The site on Psychromonas LptA, a lipopolysaccharide export protein, posed a problem of mixed chemistry. Acidic and basic side chains lay among hydrophobic patches and glycine-exposed backbone, so an antibody had to cover nonpolar surface while finding partners for the polar groups it took away from water.

Target sequence: MKKIKIGLISSALLFSLSAWALESDYVKPIHVSSISQHAKMKNNSITFVDDVLLTQGSIIIKADKLIVTRTAQPNHEQMLAKGNVATFYQTQEDGRPFNAQANSIHYDVAKSKITLTGNAQVKQLDSRINGAKIIYYLNTEELIVMSDKNNEKRVKTVFLPAQFEKNNNKPNSTKEK

Starting antibody Fv: VH: QVQLQESGPGLVKPSETLSLTCTVSGSSISTAVWHWVRQPPGKGLEGLGVIYRSGEIGYNSALMSRVTISKDNSKSQVSLKMSSLTAADTAVYYCARYDPHDPSAVWGQGTTVTVSS VL: DIQMTQSPSSLSASLGDRVTISCSASQGDYYNINWYQQKPDGTVKLLIYYVFRRASGVPSRFSGSGSGTDYTLTISSLQPEDIATYYCQQYYSSPYTFGGGTKLEIK

Predicted starting complex, target first:
């Protein structure tokens, strides 16, 4: 007894043109979830409480509380994440992981600006940077690190010796055409 | 569709240098992050290093004195060199692609390298 | 380098069982934990990324959880095709390191 089985192989080949400038995290939709939320109509704000998760492309913010405030202008939301501690993750354009934490993380959507306040720490590969306030620009990936003038705290950076020897002792193997 | 194919000598003598190539189709080398991983017989996966889009490299610290990772965009190739081979370097060697904008990973089929006199 | 400690090293379970595999990082709060499945033929596939997100095409019986240094892969109802070795991986800090693996077999 022979069974002839005709397999229908359906492959949907989605051919997308590369537009990596438009694929950046900061232009993607922002999604927020939490256990509970409160709207304050007078302030044009929504407060998300407990197990707050914000995502935008590869960006992940986790916090105990997130306050989202709208302005009169579209795409000008202000977002304030708070926790003990609040955390920020991103895969940067180079592919490197970027991790940060602070008591407060402020996201100015229009300016693509992340401000970390209160025991702020940033980690990128083996490098670690501490400050009273750290500003990170999503579009340029620039960091500005500020000390606490009033408390005499100093900016601390931790470098591992192998990190420096690795860069000095091995040639960069990338060839440019 | 992205495809990765590792190639190399199969059998190598101790003290020699291993040279492996990962040939990439369906993707530009410059748009992704590339990882070399090995697996000795009967053992787990061991990362050897990663090369980022900028060309910066993160090596496994235990192996960094012997390992060099490079890429050549014009040849669509990612390469691994490992010097001073011993029998402990016998393994299946994989290359893998990570996309920084779409957290996905594509692995090659692996190539077996045996280090024997 | 960040060490990933994975347990158990091997596991035998019956079809339909809930299976739990644990992974612990040596330091830090990490949100970038991947879980991989390696089939007996050596084929490696991404199951879970960002601790809890299923990769495309991964069945819903697979889930990830955890925070801080402790992470878990769960298979809610074991299927025959789940015979494999499972690895966790951190990718917060270079070099990206793997757990020792968990070999899963069906009783």
């Amino acid at each position: 007894m022979k069974k002839i089985k005709i397999g229908l192989i359906s492959s949907a080949l989605l051919f997308s043109l590369s537009a990596w400038a438009l694929e950046s995290d900061y232009v993607k939709p922002i999604h927020v979830s939490s256990i509970s939320q409160h709207a304050k109509m007078k302030n044009n704000s929504i407060t998300f409480v407990d197990d707050v998760l914000l995502t935008q492309g590869s960006i992940i913010i986790k916090a105990d509380k997130l306050i989202v405030t709208r302005t009169a202008q579209p795409n000008h939301e202000q977002m304030l994440a708070k926790g003990n501690v609040a955390t920020f993750y991103q895969t940067q354009e180079d592919g490197r992981p970027f991790n940060a934490q602070a008591n407060s993380i402020h996201y100015d959507v229009a300016k693509s600006k992340i401000t970390l306040t209160g025991n702020a720490q940033v980690k990128q590969l083996d490098s670690r940077i501490n400050g009273a306030k750290i500003i990170y620009y999503l579009n340029t990936e620039e960091l500005i690190v500020m000390s606490d003038k009033n408390n005499e705290k100093r900016v601390k950076t931790v470098f591992l010796p192998a990190q420096f020897e690795k860069n000095n002792n091995k040639p960069n193997s990338t060839k440019e055409k | 569709q992205v495809q990765l194919q590792e190639s190399g000598p199969g059998l190598v003598k101790p003290s020699e240098t291993l040279s492996l190539t990962c040939t990439v189709s369906g993707s530009s080398i410059s748009t992704a992050v590339w990882h070399w991983v090995r697996q000795p017989p009967g053992k787990g996966l061991e990362g050897l290093g990663v090369i980022y889009r900028s060309g910066e490299i993160g090596y496994n610290s235990a192996l960094m004195s012997r390992v060099t990772i490079s890429k050549d965009n014009s040849k669509s190739q990612v390469s691994l060199k490992m010097s001073s081979l011993t029998a402990a370097d016998t393994a299946v060697y994989y290359c893998a692609r990570y996309d920084p904008h779409d957290p996905s990973a594509v692995w090659g089929q692996g190539t077996t390298v045996t280090v024997s006199s | 380098d960040i060490q990933m400690t994975q347990s158990p090293s091997s596991l035998s379970a019956s079809l339909g069982d809930r299976v739990t595999i644990s992974c612990s990082a040596s330091q830090g709060d990490y949100y970038n934990i991947n879980w991989y499945q390696q089939k007996p033929d050596g084929t490696v596939k991404l199951l879970i990324y960002y601790v809890f997100r299923r990769a495309s095409g991964v069945p819903s019986r697979f889930s990830g959880s955890g925070s801080g240094t402790d992470y878990t892969l769960t298979i809610s109802s074991l299927q025959p095709e789940d015979i494999a070795t499972y690895y966790c991986q951190q990718y917060y800090s270079s070099p990206y390191t793997f757990g020792g693996g968990t070999k899963l077999e069906i009783k």

All structures and effects described here came from computation, not from experiment. Numbering runs sequentially along each chain, and antibody residues are marked heavy or light. Each step mutated the template, meaning the best design up to that point, and was compared with it.

## Step 1: Heavy 53, light 92 and 93

The variant with heavy R53Y, light Y92H and light S93N, modelled with the target, seemed a much weaker binder. It had no reliable pose, so only the old contacts offered clues. In CDR-H2, heavy R53 had salt-bridged target E93 and hydrogen-bonded to both E93 and D94; tyrosine could not supply that charge. In CDR-L3, light Y92 had rested on target N99, while light S93 made only glancing contact.

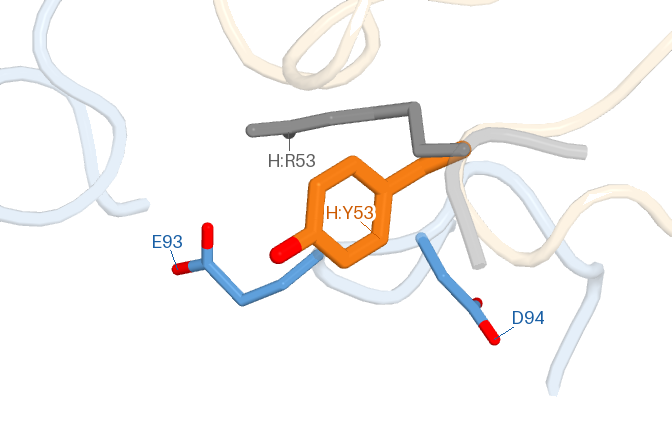
Heavy R53Y near target E93 and D94, with the old side chain gray, the new one orange and target residues blue. Dashes in these pictures mark polar contacts in a single prediction; the text follows the consensus of the predictions, so the two can differ.

## Step 2: Heavy 56, light 93 and 94

Heavy E56Q with light S93D and S94D made predicted binding far weaker. No dependable pose emerged. Heavy E56 had sat near the like charge of target D94 but also paired with target R96, so glutamine gave up an attraction along with a repulsion. The aspartates may have added another repulsion, since light S94 had bordered target D126.

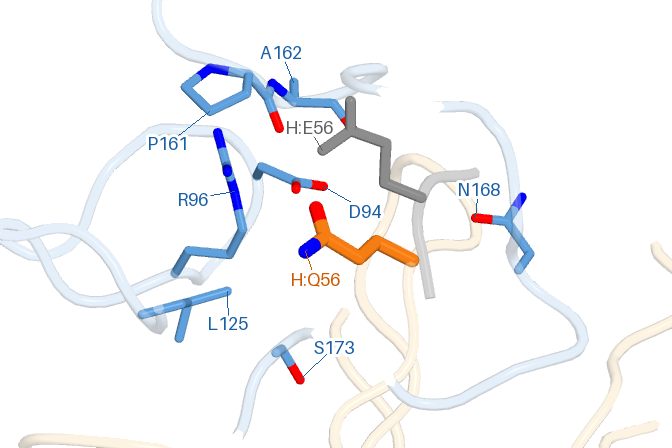
Heavy E56Q with target D94, R96 and L125.

## Step 3: Heavy 54 and 59, light 93

Following heavy S54A, heavy Y59H and light S93G, the antibody was predicted to bind much more weakly. Its placement was uncertain. Heavy S54 had hydrogen-bonded to target D94 through both backbone and hydroxyl, and alanine lacked the hydroxyl. Histidine offered less surface where heavy Y59 had lain against target K170, and glycine may have loosened CDR-L3.

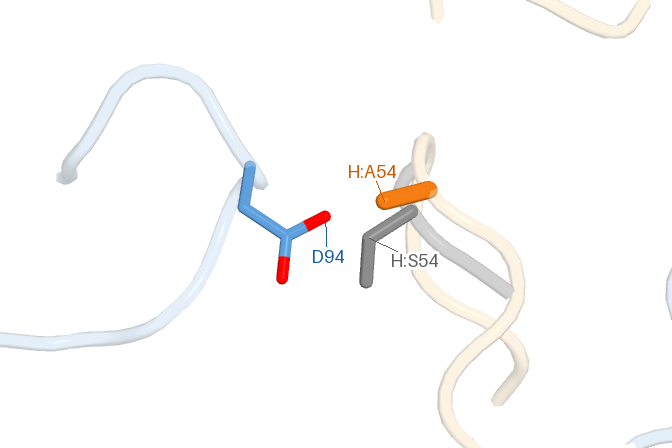
Heavy S54A beside target D94, with the variant laid onto the template's pose.

## Step 4: Heavy 53 and 54, light 30

Heavy R53V, heavy S54P and light Y30R gave what was likely, by prediction, a far poorer binder. Again the pose was unresolved. Valine removed the charge facing target E93, and proline had neither the backbone NH nor the hydroxyl that an aspartate such as target D94 can accept bonds from. Light Y30, in CDR-L1, had brushed target K123, a questionable neighbour for arginine.

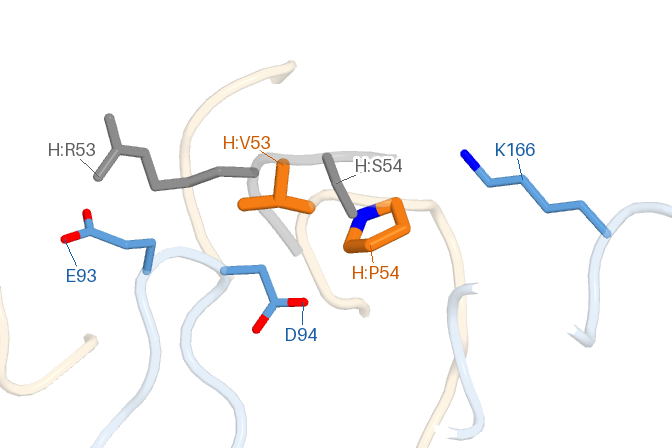
Heavy R53V and S54P with target E93, D94 and K166.

## Step 5: Heavy 52 and 59, light 32

The set of heavy Y52H, heavy Y59D and light N32L greatly underperformed the template in the calculations. The model could not place it with confidence. Heavy Y52 had covered target D94, G95, R96 and L125, probably too broad a patch for histidine. Aspartate traded the ring beside target K170 for a charge, and leucine could not reproduce the hydrogen bond from light N32 to target Y89.

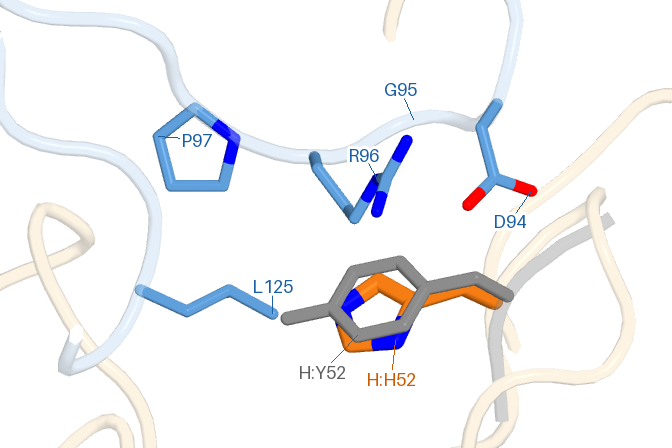
Heavy Y52H, laid onto the template's pose, near target D94, G95, R96 and L125.

## Step 6: Heavy 33 and 51, light 96

The predicted affinity with heavy V33A, heavy I51T and light Y96W trailed far behind the template's. No trustworthy pose was found. Heavy V33, in CDR-H1, had sat against target G95; because glycine has no side chain, alanine may have left a gap. Tryptophan added bulk where light Y96 had grazed target G95 and P97. Heavy I51 had no lasting target contact.

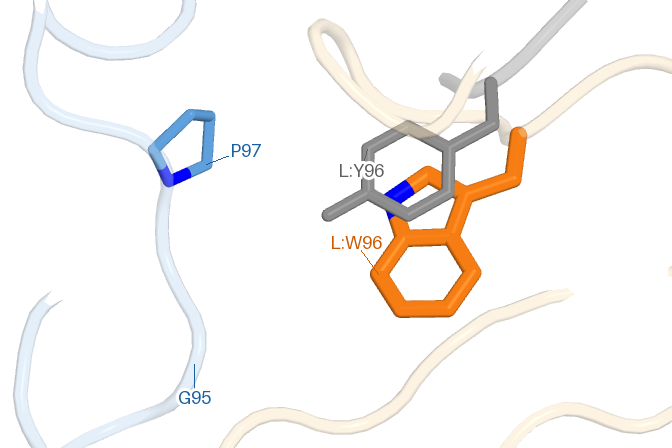
Light Y96W next to target G95 and P97.

## Step 7: Heavy 52, light 91 and 96

The heavy Y52H, light Y91V and light Y96G variant appeared much weaker when modelled with the target. It too lacked a settled pose. Besides shrinking the ring over target D94 to R96, it removed two CDR-L3 rings that had skirted target P97. Despite their faint contacts, those tyrosines may have supported the loop's shape.

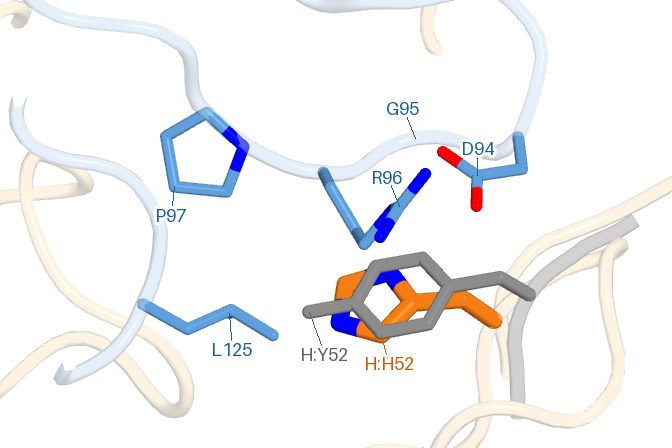
Heavy Y52H with target D94, G95, R96, P97 and L125.

## Step 8: Light 29, 32 and 92

Light D29S, N32L and Y92A weakened predicted binding greatly. With no credible new pose, the likely costs were the hydrogen bond from light N32 to target Y89 and the ring of light Y92 against target N99. Light D29 had only just reached target Q101.

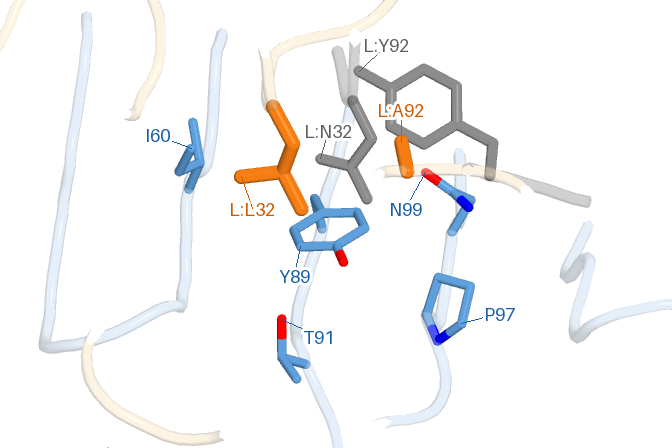
Light N32L and Y92A with target Y89, P97 and N99.

## Step 9: Heavy 29 and 101, light 93

After heavy I29V, heavy H101K and light S93V, the antibody was predicted to bind more strongly. In CDR-H3, heavy H101 had hydrogen-bonded to target E93. The longer, positively charged lysine instead salt-bridged target D25, lay against L22, and hydrogen-bonded to S58 and the T91 backbone. The pose shifted, bringing light Y91 onto target Y89 and P97.

Neither new valine held a target contact, which made lysine the plausible contributor, though it was never tested alone. All three mutations entered the template.

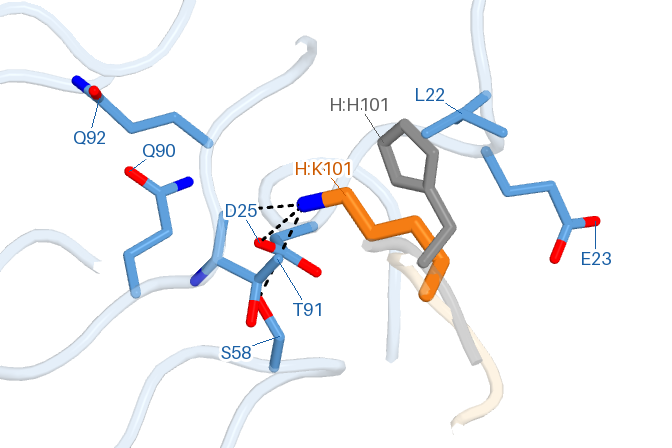
Heavy H101K among target L22, D25, S58 and T91.

## Step 10: Heavy 55, light 91 and 92

Heavy G55K with light Y91W and Y92W yielded a likely poorer binder in the model. The lysine met target E176 without forming a salt bridge. Light Y91 had packed against target Y89 and P97, and light Y92 against N99 and K123, with a hydrogen bond to the latter. In the shifted pose both tryptophans only skimmed the target, suggesting that the larger rings fitted less closely.

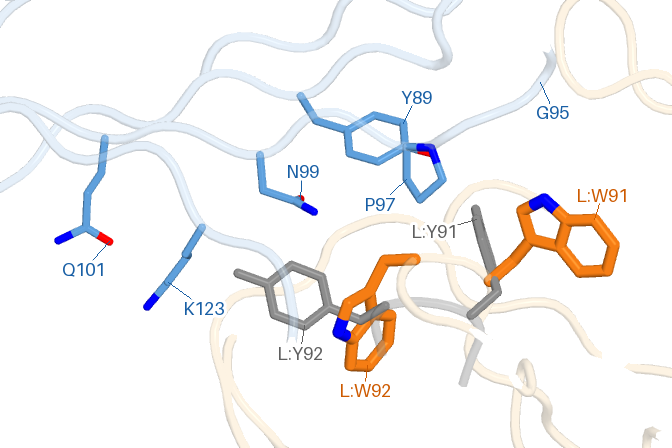
Light Y91W and Y92W near target Y89, P97, N99 and K123.

## Step 11: Heavy 57 and 103

The pair heavy I57K and P103L ranked far below the template in predicted binding. Heavy I57 had grazed target K170 and S173, whereas lysine held no contact, perhaps repelled by K170. The CDR-H3 leucine reached target S58, which proline had not. As the pose moved, however, light Y91 lost its packing on target P97 and light Y92 on K123.

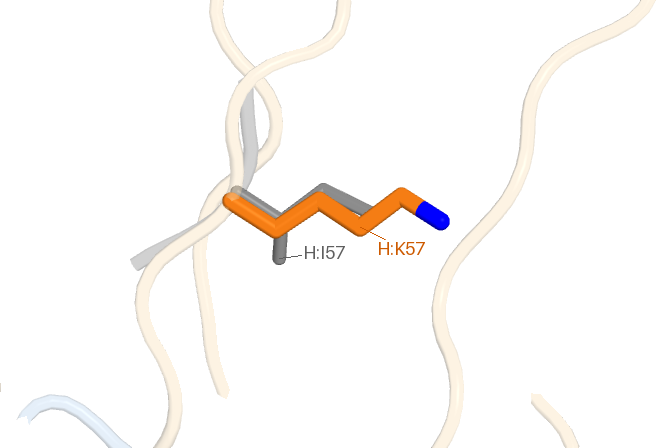
Heavy I57K, with the old binder laid onto the new pose and no target residue close enough to draw.

## Step 12: Heavy 103, light 93

The computed affinity with heavy P103L and light V93S exceeded the template's. Leucine again reached target S58, and the restored serine hydrogen-bonded to target K123, where valine had contributed no steady contact. The pose adjusted, adding backbone hydrogen bonds from light Y92 to target K123 and from heavy R53 and S54 to D94, although heavy K101 lost its bond to target T91.

Both mutations were kept. Since the leucine was tolerated here, heavy I57K became the likelier liability in step 11.

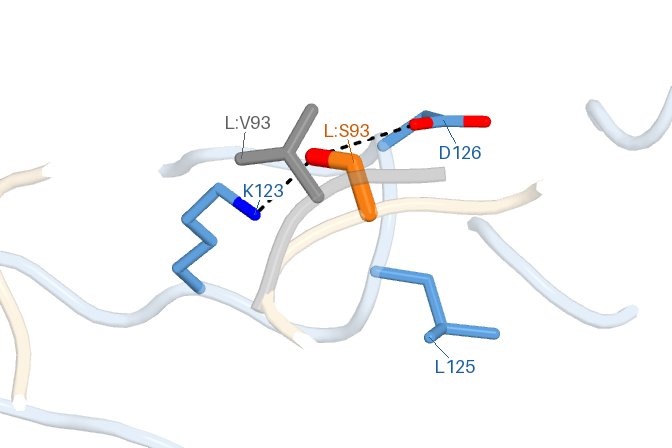
Light V93S beside target K123, L125 and D126.

## Step 13: Light 29 and 91

Modelled in the complex, the light D29W and Y91L variant seemed a much weaker binder. Tryptophan replaced a residue without steady contacts, spreading over target N99, A100, Q101 and K123 and hydrogen-bonding to Q101. Leucine, though, exchanged the tyrosine's packing on target Y89 and P97 for a backbone hydrogen bond to Y89. The pose changed, and heavy R53 lost its salt bridge to target E93 and, like heavy S54, a backbone bond to D94. Those losses apparently outweighed the local gain.

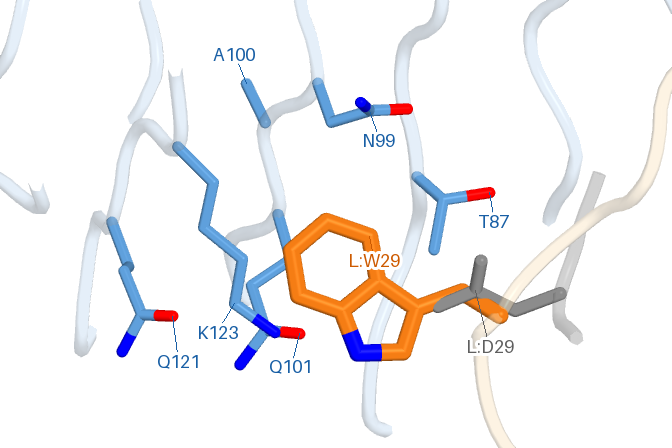
Light D29W near target N99, A100, Q101 and K123, with the old binder laid onto the new pose.

## Step 14: Heavy 53, light 93

Heavy R53Y with light S93K left predicted binding far weaker. No reliable pose remained. Tyrosine again removed the salt bridge to target E93, while lysine put a positive charge where serine had hydrogen-bonded to the equally positive target K123. Either could have been responsible.

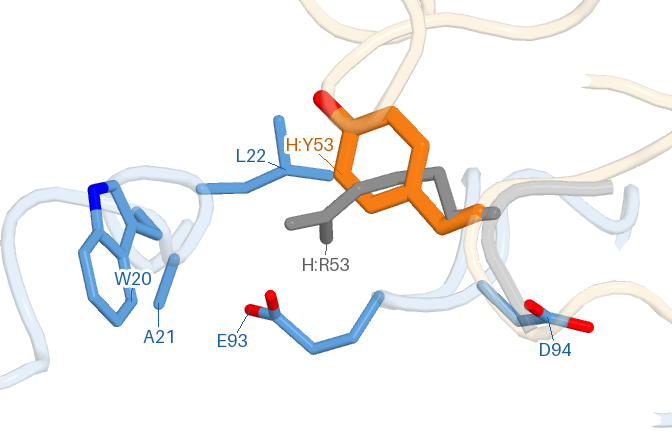
Heavy R53Y, laid onto the template's pose, with target E93 and D94.

## Step 15: Light 30, 31 and 92

With light Y30F, Y31P and Y92F, the antibody was expected to bind more strongly. Light Y30 had packed only on target N99; in the shifted pose, phenylalanine also covered A100, Q101 and K123. Losing the hydroxyl may have let the ring settle closer. Light F92 kept the backbone hydrogen bond to target K123. Neither residue at light 31 held a contact, though proline may have stiffened CDR-L1.

Elsewhere, light D29 salt-bridged target K123, light Y91 hydrogen-bonded to target Y89, and heavy K101 regained the target T91 backbone. The three mutations were carried forward together, their individual shares unknown.

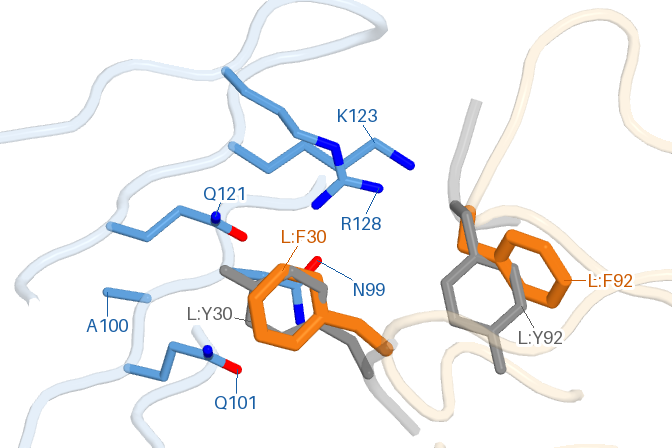
Light Y30F and Y92F with target N99, A100, Q101 and K123.

## Step 16: Heavy 58, light 50 and 92

Heavy G58R with light Y50L and F92L produced a probably poorer binder, as computed. Where glycine had made no steady contact, arginine paired with target E165 but approached the like charge of R96. In CDR-L2, light L50 still packed on target I60 and Y89, so its contacts explained little. Light L92 leaned on target K123 without the former backbone hydrogen bond, and the salt bridge from light D29 to K123 disappeared.

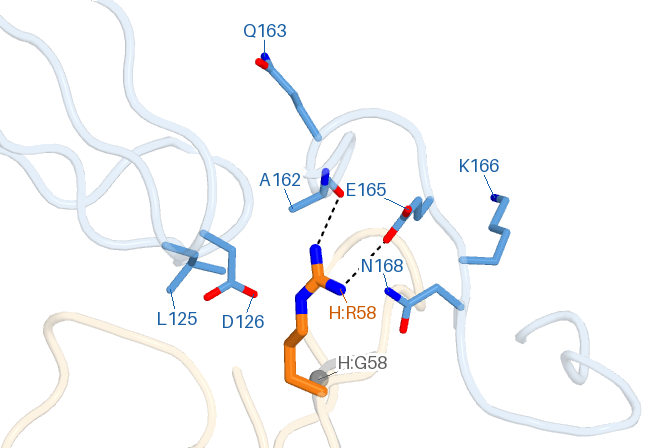
Heavy G58R near target D126, E165 and K166.

## What the target asked of a binder

The best design came from step 15 and was predicted to bind far better than the start, with a confidently modelled interface. It carried heavy I29V, H101K and P103L, and light Y30F, Y31P and Y92F.

Its sequence: VH: QVQLQESGPGLVKPSETLSLTCTVSGSSVSTAVWHWVRQPPGKGLEGLGVIYRSGEIGYNSALMSRVTISKDNSKSQVSLKMSSLTAADTAVYYCARYDPKDLSAVWGQGTTVTVSS VL: DIQMTQSPSSLSASLGDRVTISCSASQGDFPNINWYQQKPDGTVKLLIYYVFRRASGVPSRFSGSGSGTDYTLTISSLQPEDIATYYCQQYFSSPYTFGGGTKLEIK

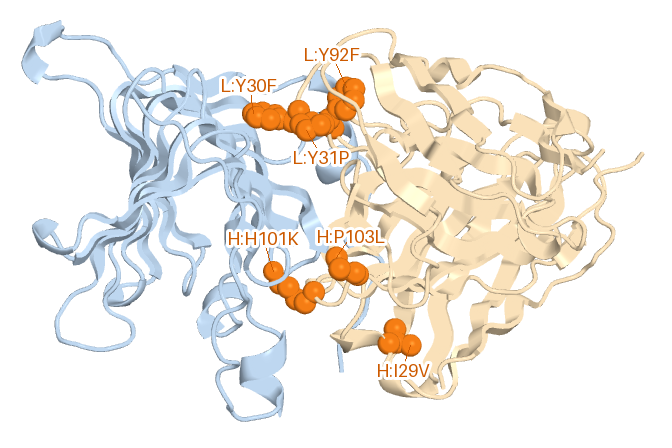
The whole final complex, with the target pale blue, the binder pale orange and side chains that differ from the start as orange spheres.

Because mutations always came in groups, each preference was an inference. Around the target's E93 to R96 stretch, the predictions favored keeping arginine at heavy 53, a small hydroxyl at heavy 54 and an acid at heavy 56, with heavy Y52 and V33 covering target G95. They also favored a long cation at heavy 101, reaching target D25.

On the light chain, they favored Y91 against target Y89 and P97, with N32 and Y50 alongside, and phenylalanine at light 30 over target N99 to Q101. Target K123 was best met by the acid of light D29 and the backbone of light F92, with neighbouring light 93 left as serine.

The predictions disfavored stripping charge or hydrogen-bonding groups from CDR-H2, placing cations beside target R96, K123 or K170, and swapping the rings at light 91 and 92 for tryptophan or aliphatic side chains. They gave little reward to new contacts that came at the expense of the hold on target E93 and D94.